Shaping a minibinder against the antitoxin SocA

The surface this binder covers is built from helices and the loops beside them. It offers a stretch of hydrophobic side chains, including leucine, methionine and tryptophan, interspersed with charged lysine, arginine and glutamate. It belongs to a SocA domain-containing protein from Gammaproteobacteria, annotated as the antitoxin of a type II toxin-antitoxin system.

The target sequence, which may be one domain of the protein: METKISNFIKYLLKNYPYKSELSASRLTKMLYLADWKSAIEESKQLTDAEWHFNHYGPYVDDFIKIAKDDSDIKVYSTQTMFGGHKQQVELRSDFNRDIELEKMRRKYLIL

The starting design, a helical minibinder of 92 residues: MTDEEEEAREFVEMLLEDDDPDDFKASLRFLASYGAKLNSPSSFEIVLRVLEDAIKENPEFGDVVRILAEDSSPNESLKELLEALKEFIDKQ

In silico complex, binder last:
Amino acid sequence: METKISNFIKYLLKNYPYKSELSASRLTKMLYLADWKSAIEESKQLTDAEWHFNHYGPYVDDFIKIAKDDSDIKVYSTQTMFGGHKQQVELRSDFNRDIELEKMRRKYLIL
Amino acid sequence: MTDEEEEAREFVEMLLEDDDPDDFKASLRFLASYGAKLNSPSSFEIVLRVLEDAIKENPEFGDVVRILAEDSSPNESLKELLEALKEFIDKQ
Repeated sequence: METKISNFIKYLLKNYPYKSELSASRLTKMLYLADWKSAIEESKQLTDAEWHFNHYGPYVDDFIKIAKDDSDIKVYSTQTMFGGHKQQVELRSDFNRDIELEKMRRKYLIL
Repeated sequence: MTDEEEEAREFVEMLLEDDDPDDFKASLRFLASYGAKLNSPSSFEIVLRVLEDAIKENPEFGDVVRILAEDSSPNESLKELLEALKEFIDKQ
């Protein structure tokens, strides 16, 4: 199931050059910062995310579920170079659709 | 401190929050890419100070800097950032 949040995730997964860095935690931070910058400059969030905070920083309820429910996205557990674990997020290998975002929205998604 | 400088500080502090060394590597690359949108030398200096403080609090982050410096990217902003951080680490 495709959502507004899952479309922004797919845009980053397609266009960010360092794909191995795109964990669920990293993607959450990137989307939060894009929303924050948009809110400061244009008084409106880039996404429709409802942001919550805990000791690990900002999060959206069910972020991993949102990603997993999109048929173009794969999420799996992997180990970091320092022995920790992360939830890696990737596009499925057969994804080739263009993702349309407004010009203004791309401004906040760092590539 | 200007509004732009305060924004840069808050942005970097939020990006680095709860990073482990692997996350810190990603954060450095992200900042290098985003740095093209920091429009003043004083904002870059603020970013460096936040990163230096993070390295002081988490010495393992210094190891990340050295690893990235050895694998050098062609990205000029990343090289500039890594050179500044390496100099800081070498003075510790």

Every structure here is predicted, and binding is inferred from those structures, never measured.

At the start, the binder's first helix lies against target Tyr32, Leu33 and Trp36, and the acidic loop after it meets target Arg26 and Lys29. The second helix runs from target Phe82 past Arg26 to Met30 and Ile110, and the fourth also reaches Phe82. Each variant is made from the best design so far, called the working design, and compared with it.

The first variant swaps binder Phe11 to Tyr and Phe30 to Ile, and it is predicted to bind much more tightly. In the first helix, Tyr11 keeps the old ring's packing against target Leu33 and Trp36 and also reaches Ile110. In the second, the smaller Ile30 holds target Met30 but gives up Ile110. Binder Glu7 also settles against target Trp36. Tyrosine may suit this spot because it adds a polar tip while keeping a flat aromatic face, but neither swap can be credited alone. Both enter the working design.

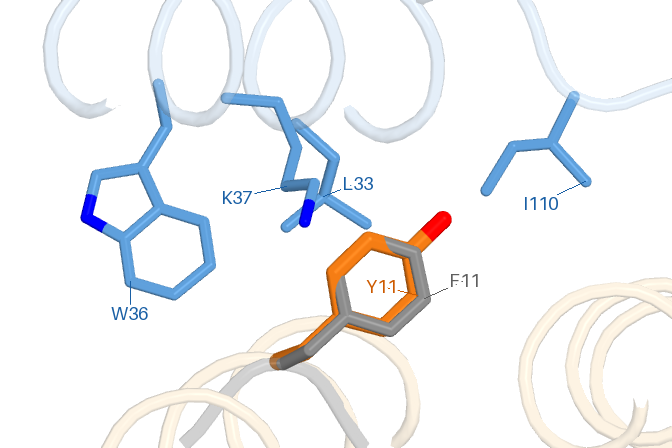
Binder Phe11 to Tyr, with the old side chain in gray, the new one in orange, and target Leu33, Trp36, Lys37 and Ile110 in blue. In every panel, a dashed line is a polar contact in that particular model; only those that persist from model to model count as bonds in the text.

With binder Leu15 to Met and Glu80 to Lys, computed binding goes down. Met15, in the first helix, keeps leucine's backbone hydrogen bond to target Lys29 and its packing against Leu33. Position 80, in the fifth helix, makes no lasting contact with either charge. The contacts do not explain the drop, and neither swap is kept.

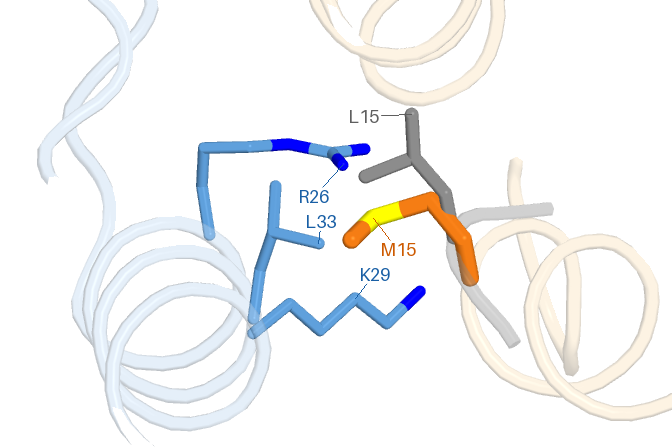
Binder Leu15 to Met beside target Arg26, Lys29 and Leu33.

Pairing binder Leu15 to Met with Tyr34 to Phe makes predicted affinity decrease sharply. Tyr34, in the second helix, rests against target Ile110 in the working design, but the variant cannot be placed reliably on the target. The lost hydroxyl may matter, though its effect cannot be separated from that of the methionine.

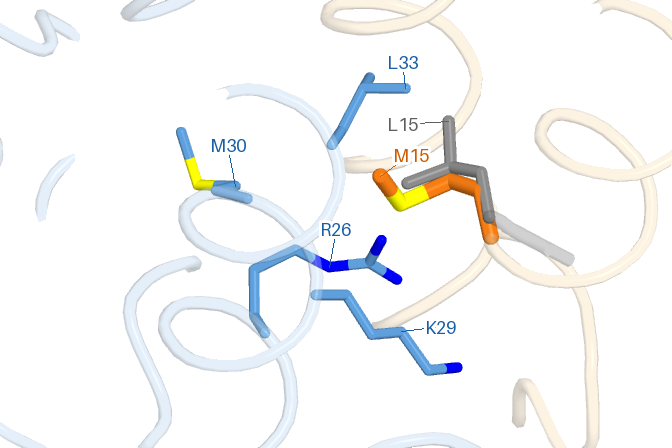
Binder Leu15 to Met among target Arg26, Lys29, Met30 and Leu33.

Swapping binder Asp19 to Gln and Ile30 to Ala is expected to hurt a great deal. Asp19, in the loop, forms salt bridges with target Arg26 and Lys29, which neutral glutamine cannot do, and alanine offers target Met30 far less surface than isoleucine. Either loss could explain why no dependable complex emerges.

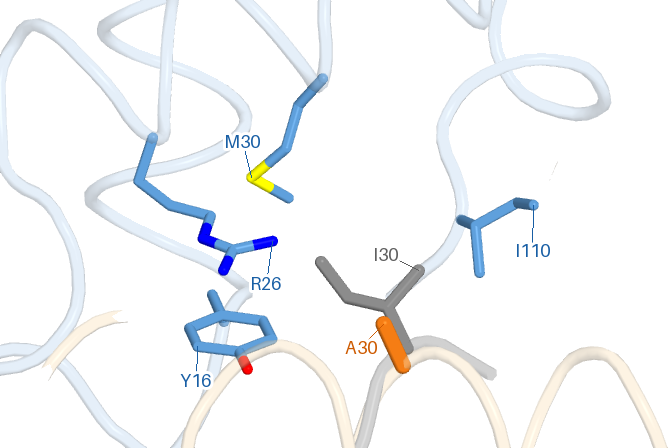
Binder Ile30 to Ala near target Tyr16, Arg26, Met30 and Ile110.

A variant with binder Leu15 to Phe and Tyr34 to Asn is predicted to bind far more weakly. Its position on the target is uncertain, so only the old contacts offer clues. A rigid ring may fit poorly where leucine meets target Leu33, and a short, polar asparagine is unlikely to replace tyrosine against target Ile110.

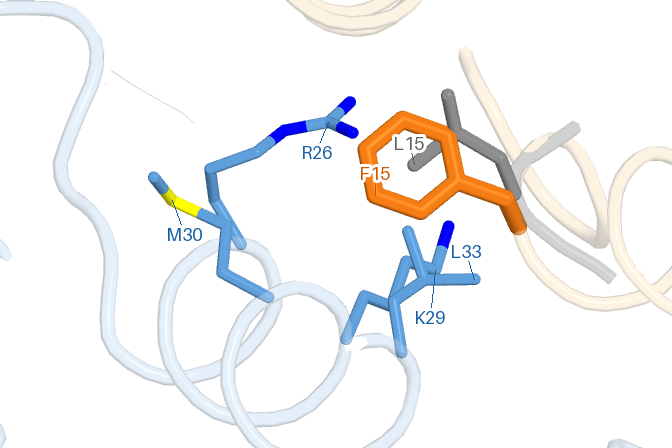
Binder Leu15 to Phe with target Arg26, Lys29, Met30 and Leu33.

Changing binder Glu7 to Met and Ile67 to Val sends computed binding steeply down. Glu7, in the first helix, lies against target Trp36 and Ile40 and forms a salt bridge with Lys37. Methionine could supply the packing but has no charge. Ile67, in the fourth helix, has no stable contact with the target. The variant finds no convincing placement.

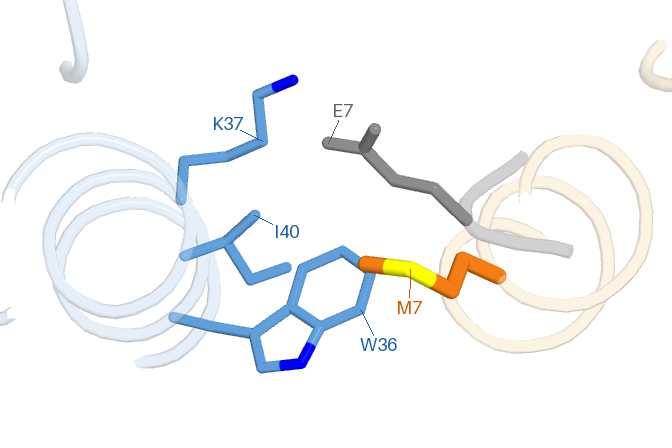
Binder Glu7 to Met, overlaid on the earlier pose, by target Trp36, Lys37 and Ile40.

On its own, binder Ile67 to Val leaves predicted affinity about the same. Neither side chain engages the target steadily, and trimming one carbon seems harmless. That points to the replacement of Glu7 as the likely problem in the previous variant. The working design keeps Ile67.

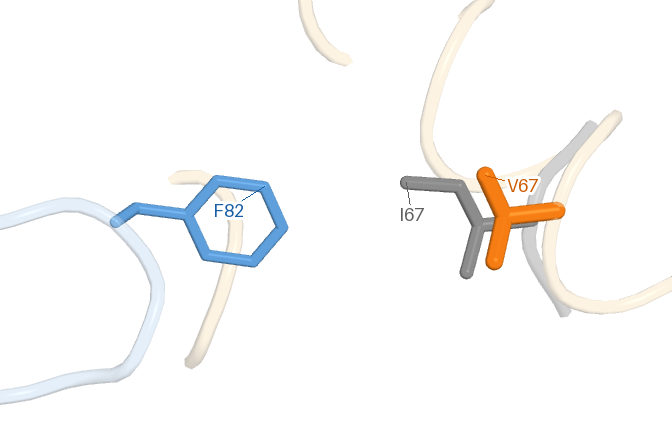
Binder Ile67 to Val, shown with target Phe82.

Binder Pro21 to Ile makes little difference to computed binding. At the start of the second helix, both residues give target Phe82 a nonpolar surface to rest on. Binder Tyr11 and Tyr34 lose touch with target Ile110, and binder Asp22 with target Phe82, at no evident net cost. Pro21 stays.

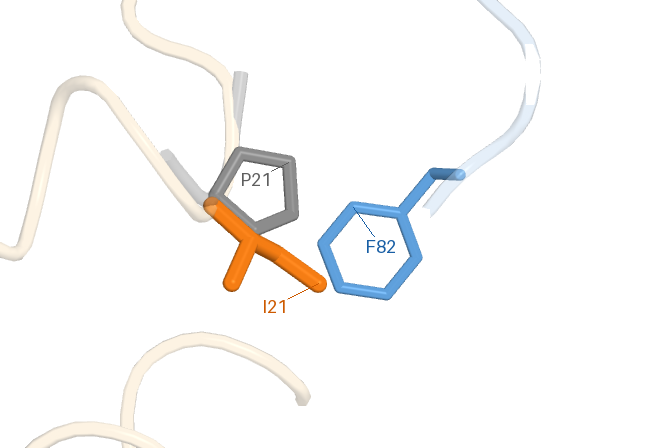
Binder Pro21 to Ile next to target Phe82.

Binder Ala26 to Gly is expected to help. Alanine, in the second helix, presses against target Glu21 and Arg26, whereas glycine only grazes those two and target Tyr16. Glycine usually destabilizes a helix, but removing the methyl group may give the long charged side chains nearby more room. Gly26 joins the working design.

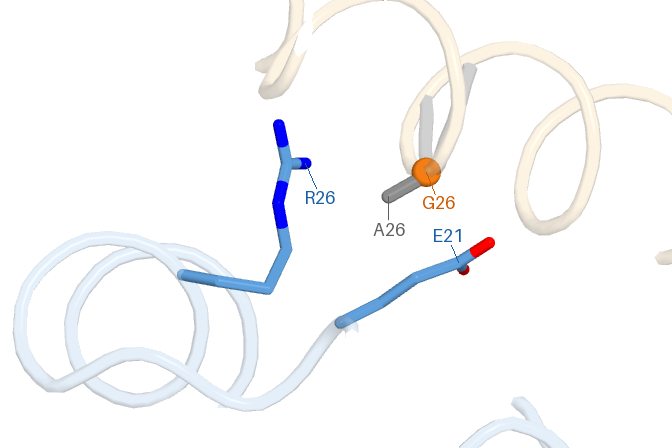
Binder Ala26 to Gly facing target Glu21 and Arg26.

With binder Leu68 to Arg, predicted affinity decreases greatly. Leu68, in the fourth helix, makes no regular contact with the target, yet the variant has no reliable binding position. The leucine may support the binder's own fold, where a long charged side chain would be hard to accommodate.

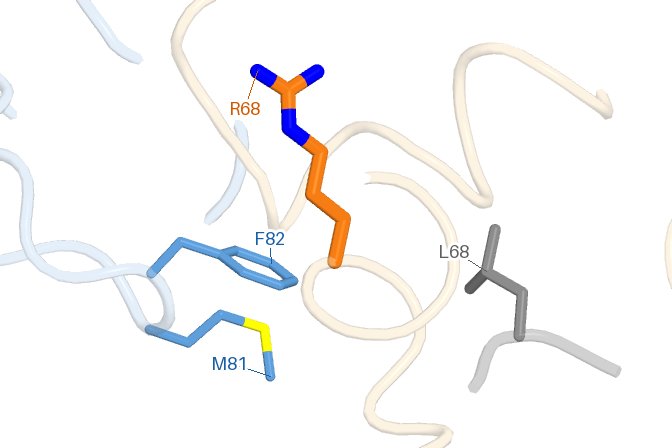
Binder Leu68 to Arg, overlaid on the earlier pose, with target Met81 and Phe82.

Binder Tyr11 to Gln and Leu15 to Ile give a variant predicted to bind much more weakly. Tyr11 covers target Leu33, Trp36 and Lys37 in the working design. Gln11 keeps Trp36 but otherwise turns to target Tyr32, adding a hydrogen bond there. Ile15 retains leucine's contacts and also leans on target Lys29. Despite some new packing by the second helix, the first loosens: binder Glu7 loses its salt bridge, and binder Glu10 and Met14 leave target Trp36 and Leu33, respectively. A new hydrogen bond may be poor compensation for an aromatic ring, though either swap could contribute.

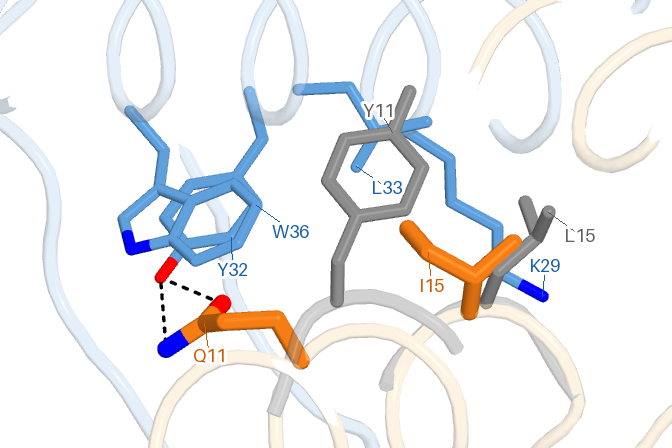
Binder Tyr11 to Gln and Leu15 to Ile, with the old binder overlaid on the new pose, by target Lys29, Tyr32, Leu33 and Trp36.

Swapping binder Glu17 to Asn and Phe24 to Tyr brings computed binding far down. Glu17, in the loop, has a backbone hydrogen bond to target Lys29, which asparagine could in principle keep. Phe24, in the second helix, only brushes target Arg26. These contacts do not explain the result, and the variant's placement is too uncertain to add anything.

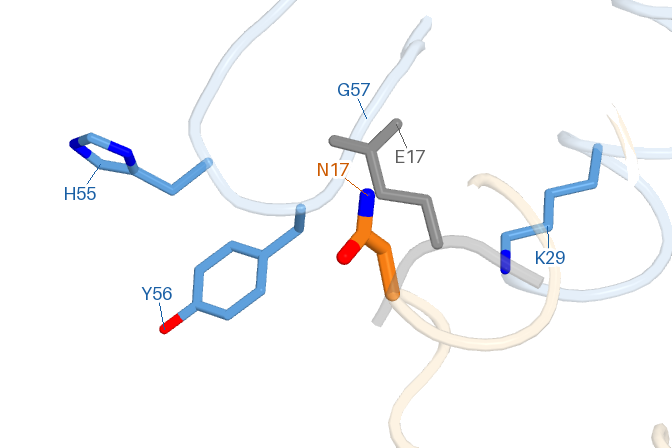
Binder Glu17 to Asn, overlaid on the earlier pose, near target Lys29, His55, Tyr56 and Gly57.

Binder Tyr11 to Arg together with Pro21 to Lys is expected to hurt badly. The old residues meet largely hydrophobic surfaces, Tyr11 at target Leu33 and Trp36 and Pro21 at target Phe82. Both swaps bring positive charge to those patches, and Arg11 might also be repelled by target Lys37. No trustworthy arrangement of the two proteins appears.

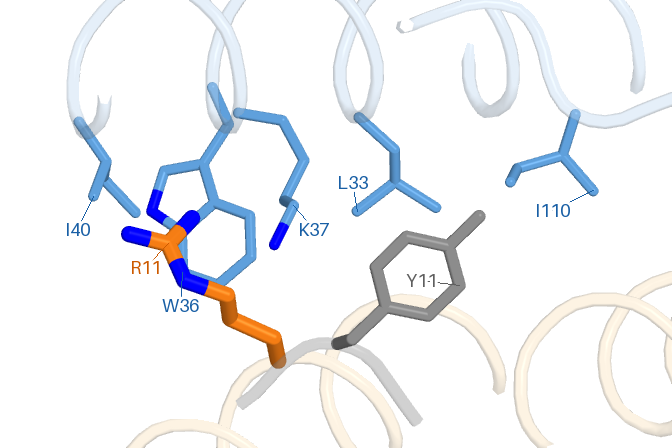
Binder Tyr11 to Arg, overlaid on the earlier pose, among target Leu33, Trp36, Lys37, Ile40 and Ile110.

With binder Leu15 to Met and Asp63 to Glu, predicted affinity increases. Met15 preserves the backbone hydrogen bond to target Lys29 and the packing against Leu33. In the fourth helix, the longer Glu63 just reaches target Phe82, where aspartate has no steady contact. Binder Ile30 picks up target Tyr16, while binder Tyr11 lets go of target Lys37. These small shifts give no clear cause, and since Met15 also appears in two variants with lower computed binding, its value may depend on context. Both swaps are carried forward.

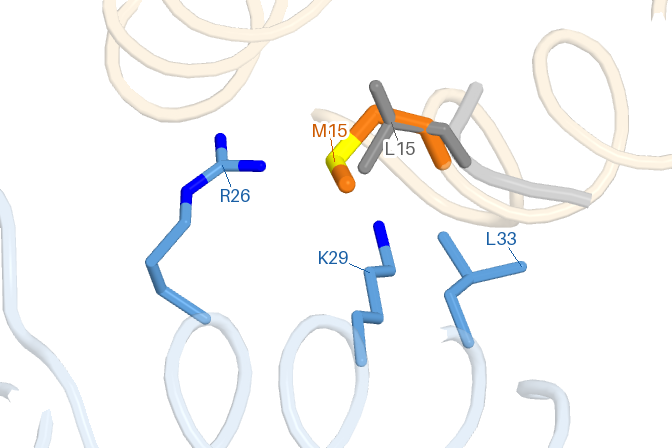
Binder Leu15 to Met alongside target Arg26, Lys29 and Leu33.

A variant carrying binder Asp23 to Met and Lys25 to Pro is predicted to bind far more weakly. Met23 keeps the backbone hydrogen bond to target Arg26 and adds packing there and at Glu21, while Pro25, like lysine, hardly meets target Glu21. The whole binder shifts, however. Its first helix gains some contacts, but Glu7 loses target Trp36, Lys37 and Ile40. Proline cannot donate a backbone hydrogen bond, so a distorted second helix is a plausible cause.

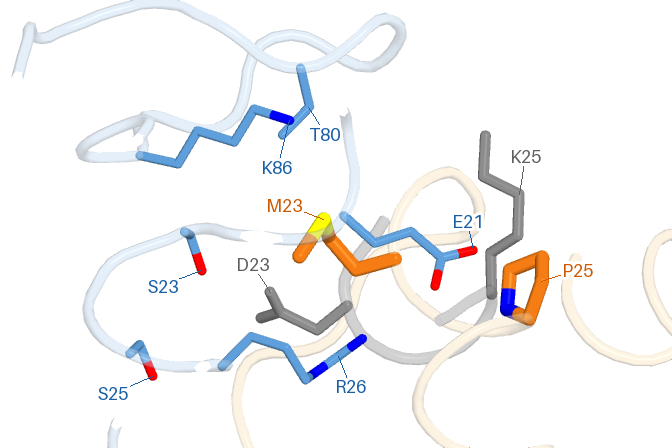
Binder Asp23 to Met and Lys25 to Pro near target Glu21, Ser23, Ser25, Arg26, Thr80 and Lys86.

Changing binder Met15 to Phe and Lys37 to Arg makes computed binding go down sharply. Phe15 spreads over target Arg26, Lys29 and Met30 as well as Leu33. In the second helix, Arg37 trades a glancing contact with target Ile110 for a hydrogen bond to the backbone of target Lys107. Elsewhere, binder Glu10 loses target Trp36, and binder Asp22 loses target Thr80 and its salt bridge to Lys86. The ring may gain local contacts at the expense of the wider fit, although it is not tested alone.

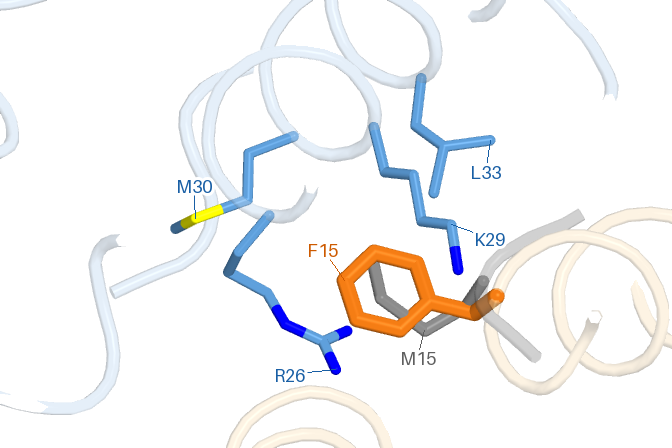
Binder Met15 to Phe amid target Arg26, Lys29, Met30 and Leu33.

Binder Ile67 to Tyr causes a large decrease in predicted affinity. Ile67 has no persistent target contact, yet the variant cannot be positioned with any certainty. Since valine is tolerated here, a bulky ring with a polar tip may disturb packing within the binder.

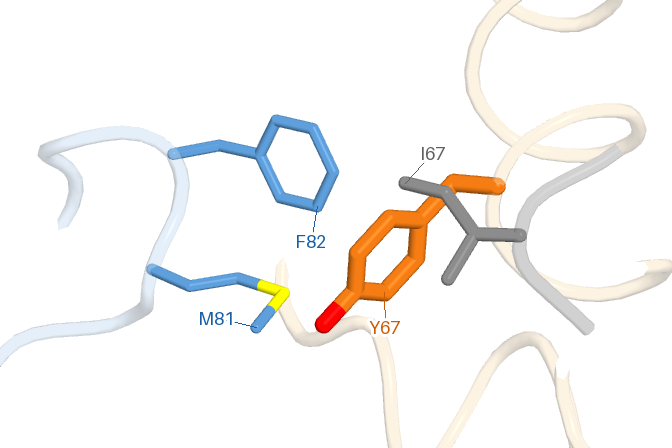
Binder Ile67 to Tyr, overlaid on the earlier pose, with target Met81 and Phe82.

With binder Asp23 to Glu and Ile30 to Phe, computed binding goes up. Glu23 keeps the backbone hydrogen bond to target Arg26 and, being one carbon longer, also forms a salt bridge with it. Ile30 by now touches target Tyr16, Met30 and Ile110, and the restored phenylalanine exchanges Tyr16 for Leu33. Nearby, binder Met15 moves its packing from target Leu33 to Lys29, and binder Tyr34 regains target Ile110. The charge pair and the broader ring could both contribute, and both enter the working design.

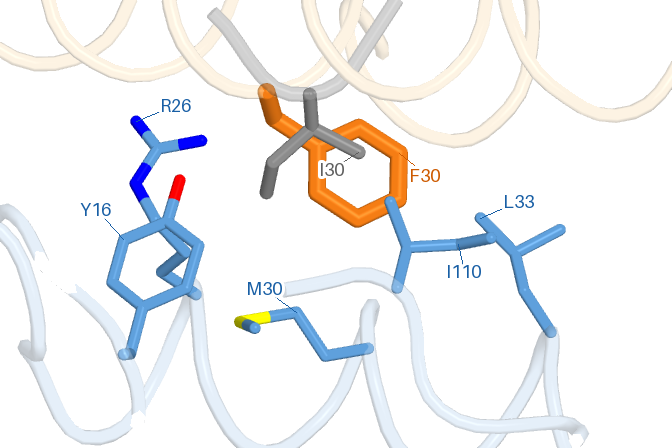
Binder Ile30 to Phe among target Tyr16, Arg26, Met30, Leu33 and Ile110.

Binder Asp18 to Gly leaves predicted affinity essentially unchanged. The loop gives up its contact with target Tyr56, and packing elsewhere rearranges a little, with binder Met15 replacing Phe30 against target Leu33. The Tyr56 contact appears dispensable, but the swap brings no clear gain, so Asp18 stays.

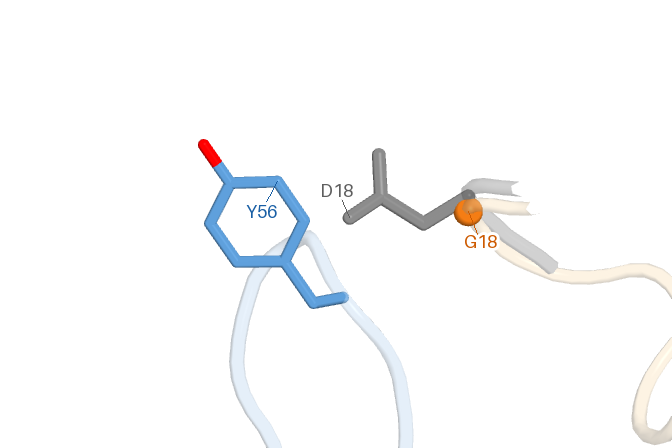
Binder Asp18 to Gly beside target Tyr56.

The best design overall carries Phe11 to Tyr, Leu15 to Met, Asp23 to Glu, Ala26 to Gly and Asp63 to Glu, with position 30 back at its original phenylalanine. It is predicted to bind much more tightly than the starting design, and its interface is modelled with confidence.

The final sequence: MTDEEEEAREYVEMMLEDDDPDEFKGSLRFLASYGAKLNSPSSFEIVLRVLEDAIKENPEFGEVVRILAEDSSPNESLKELLEALKEFIDKQ

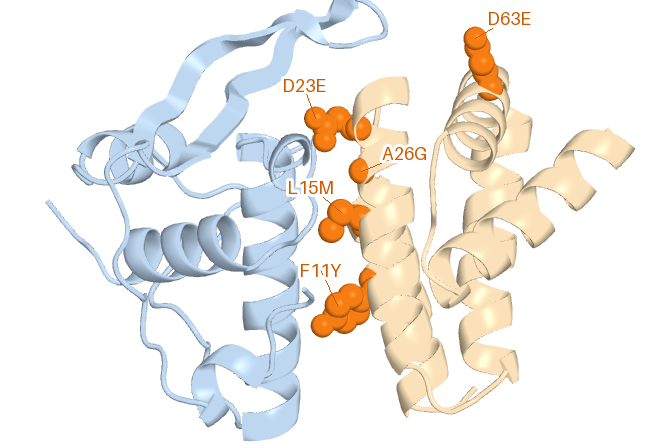
The whole final complex, with the target in pale blue, the binder in pale orange and the side chains that differ from the start as orange spheres.

The predictions favor a binder that covers the target's hydrophobic stretch with aromatic and flexible nonpolar side chains. Binder Tyr11 lies across target Leu33, Trp36 and Ile110, supported by binder Met14 and Tyr34. Position 30 suits a substantial hydrophobic residue against target Met30, with isoleucine and phenylalanine each appearing in improved designs. Leucine or methionine serves at binder position 15, and proline or isoleucine at 21 can meet target Phe82.

Around that packing, the predictions favor acidic residues opposite the target's positive charges: binder Glu7 at target Lys37, Asp19 at target Lys29 and Glu23 at target Arg26. They also prefer glycine to alanine at binder position 26, the only gain traced to a single swap.

They disfavor arginine at binder position 68 and tyrosine at 67, even though the original residues make no steady contact with the target. Paired swaps give less certain warnings against removing the charge at binder position 7 or 19, replacing the ring at 11 with glutamine or arginine, changing Tyr34, shrinking 30 to alanine, and placing phenylalanine at 15 or proline at 25.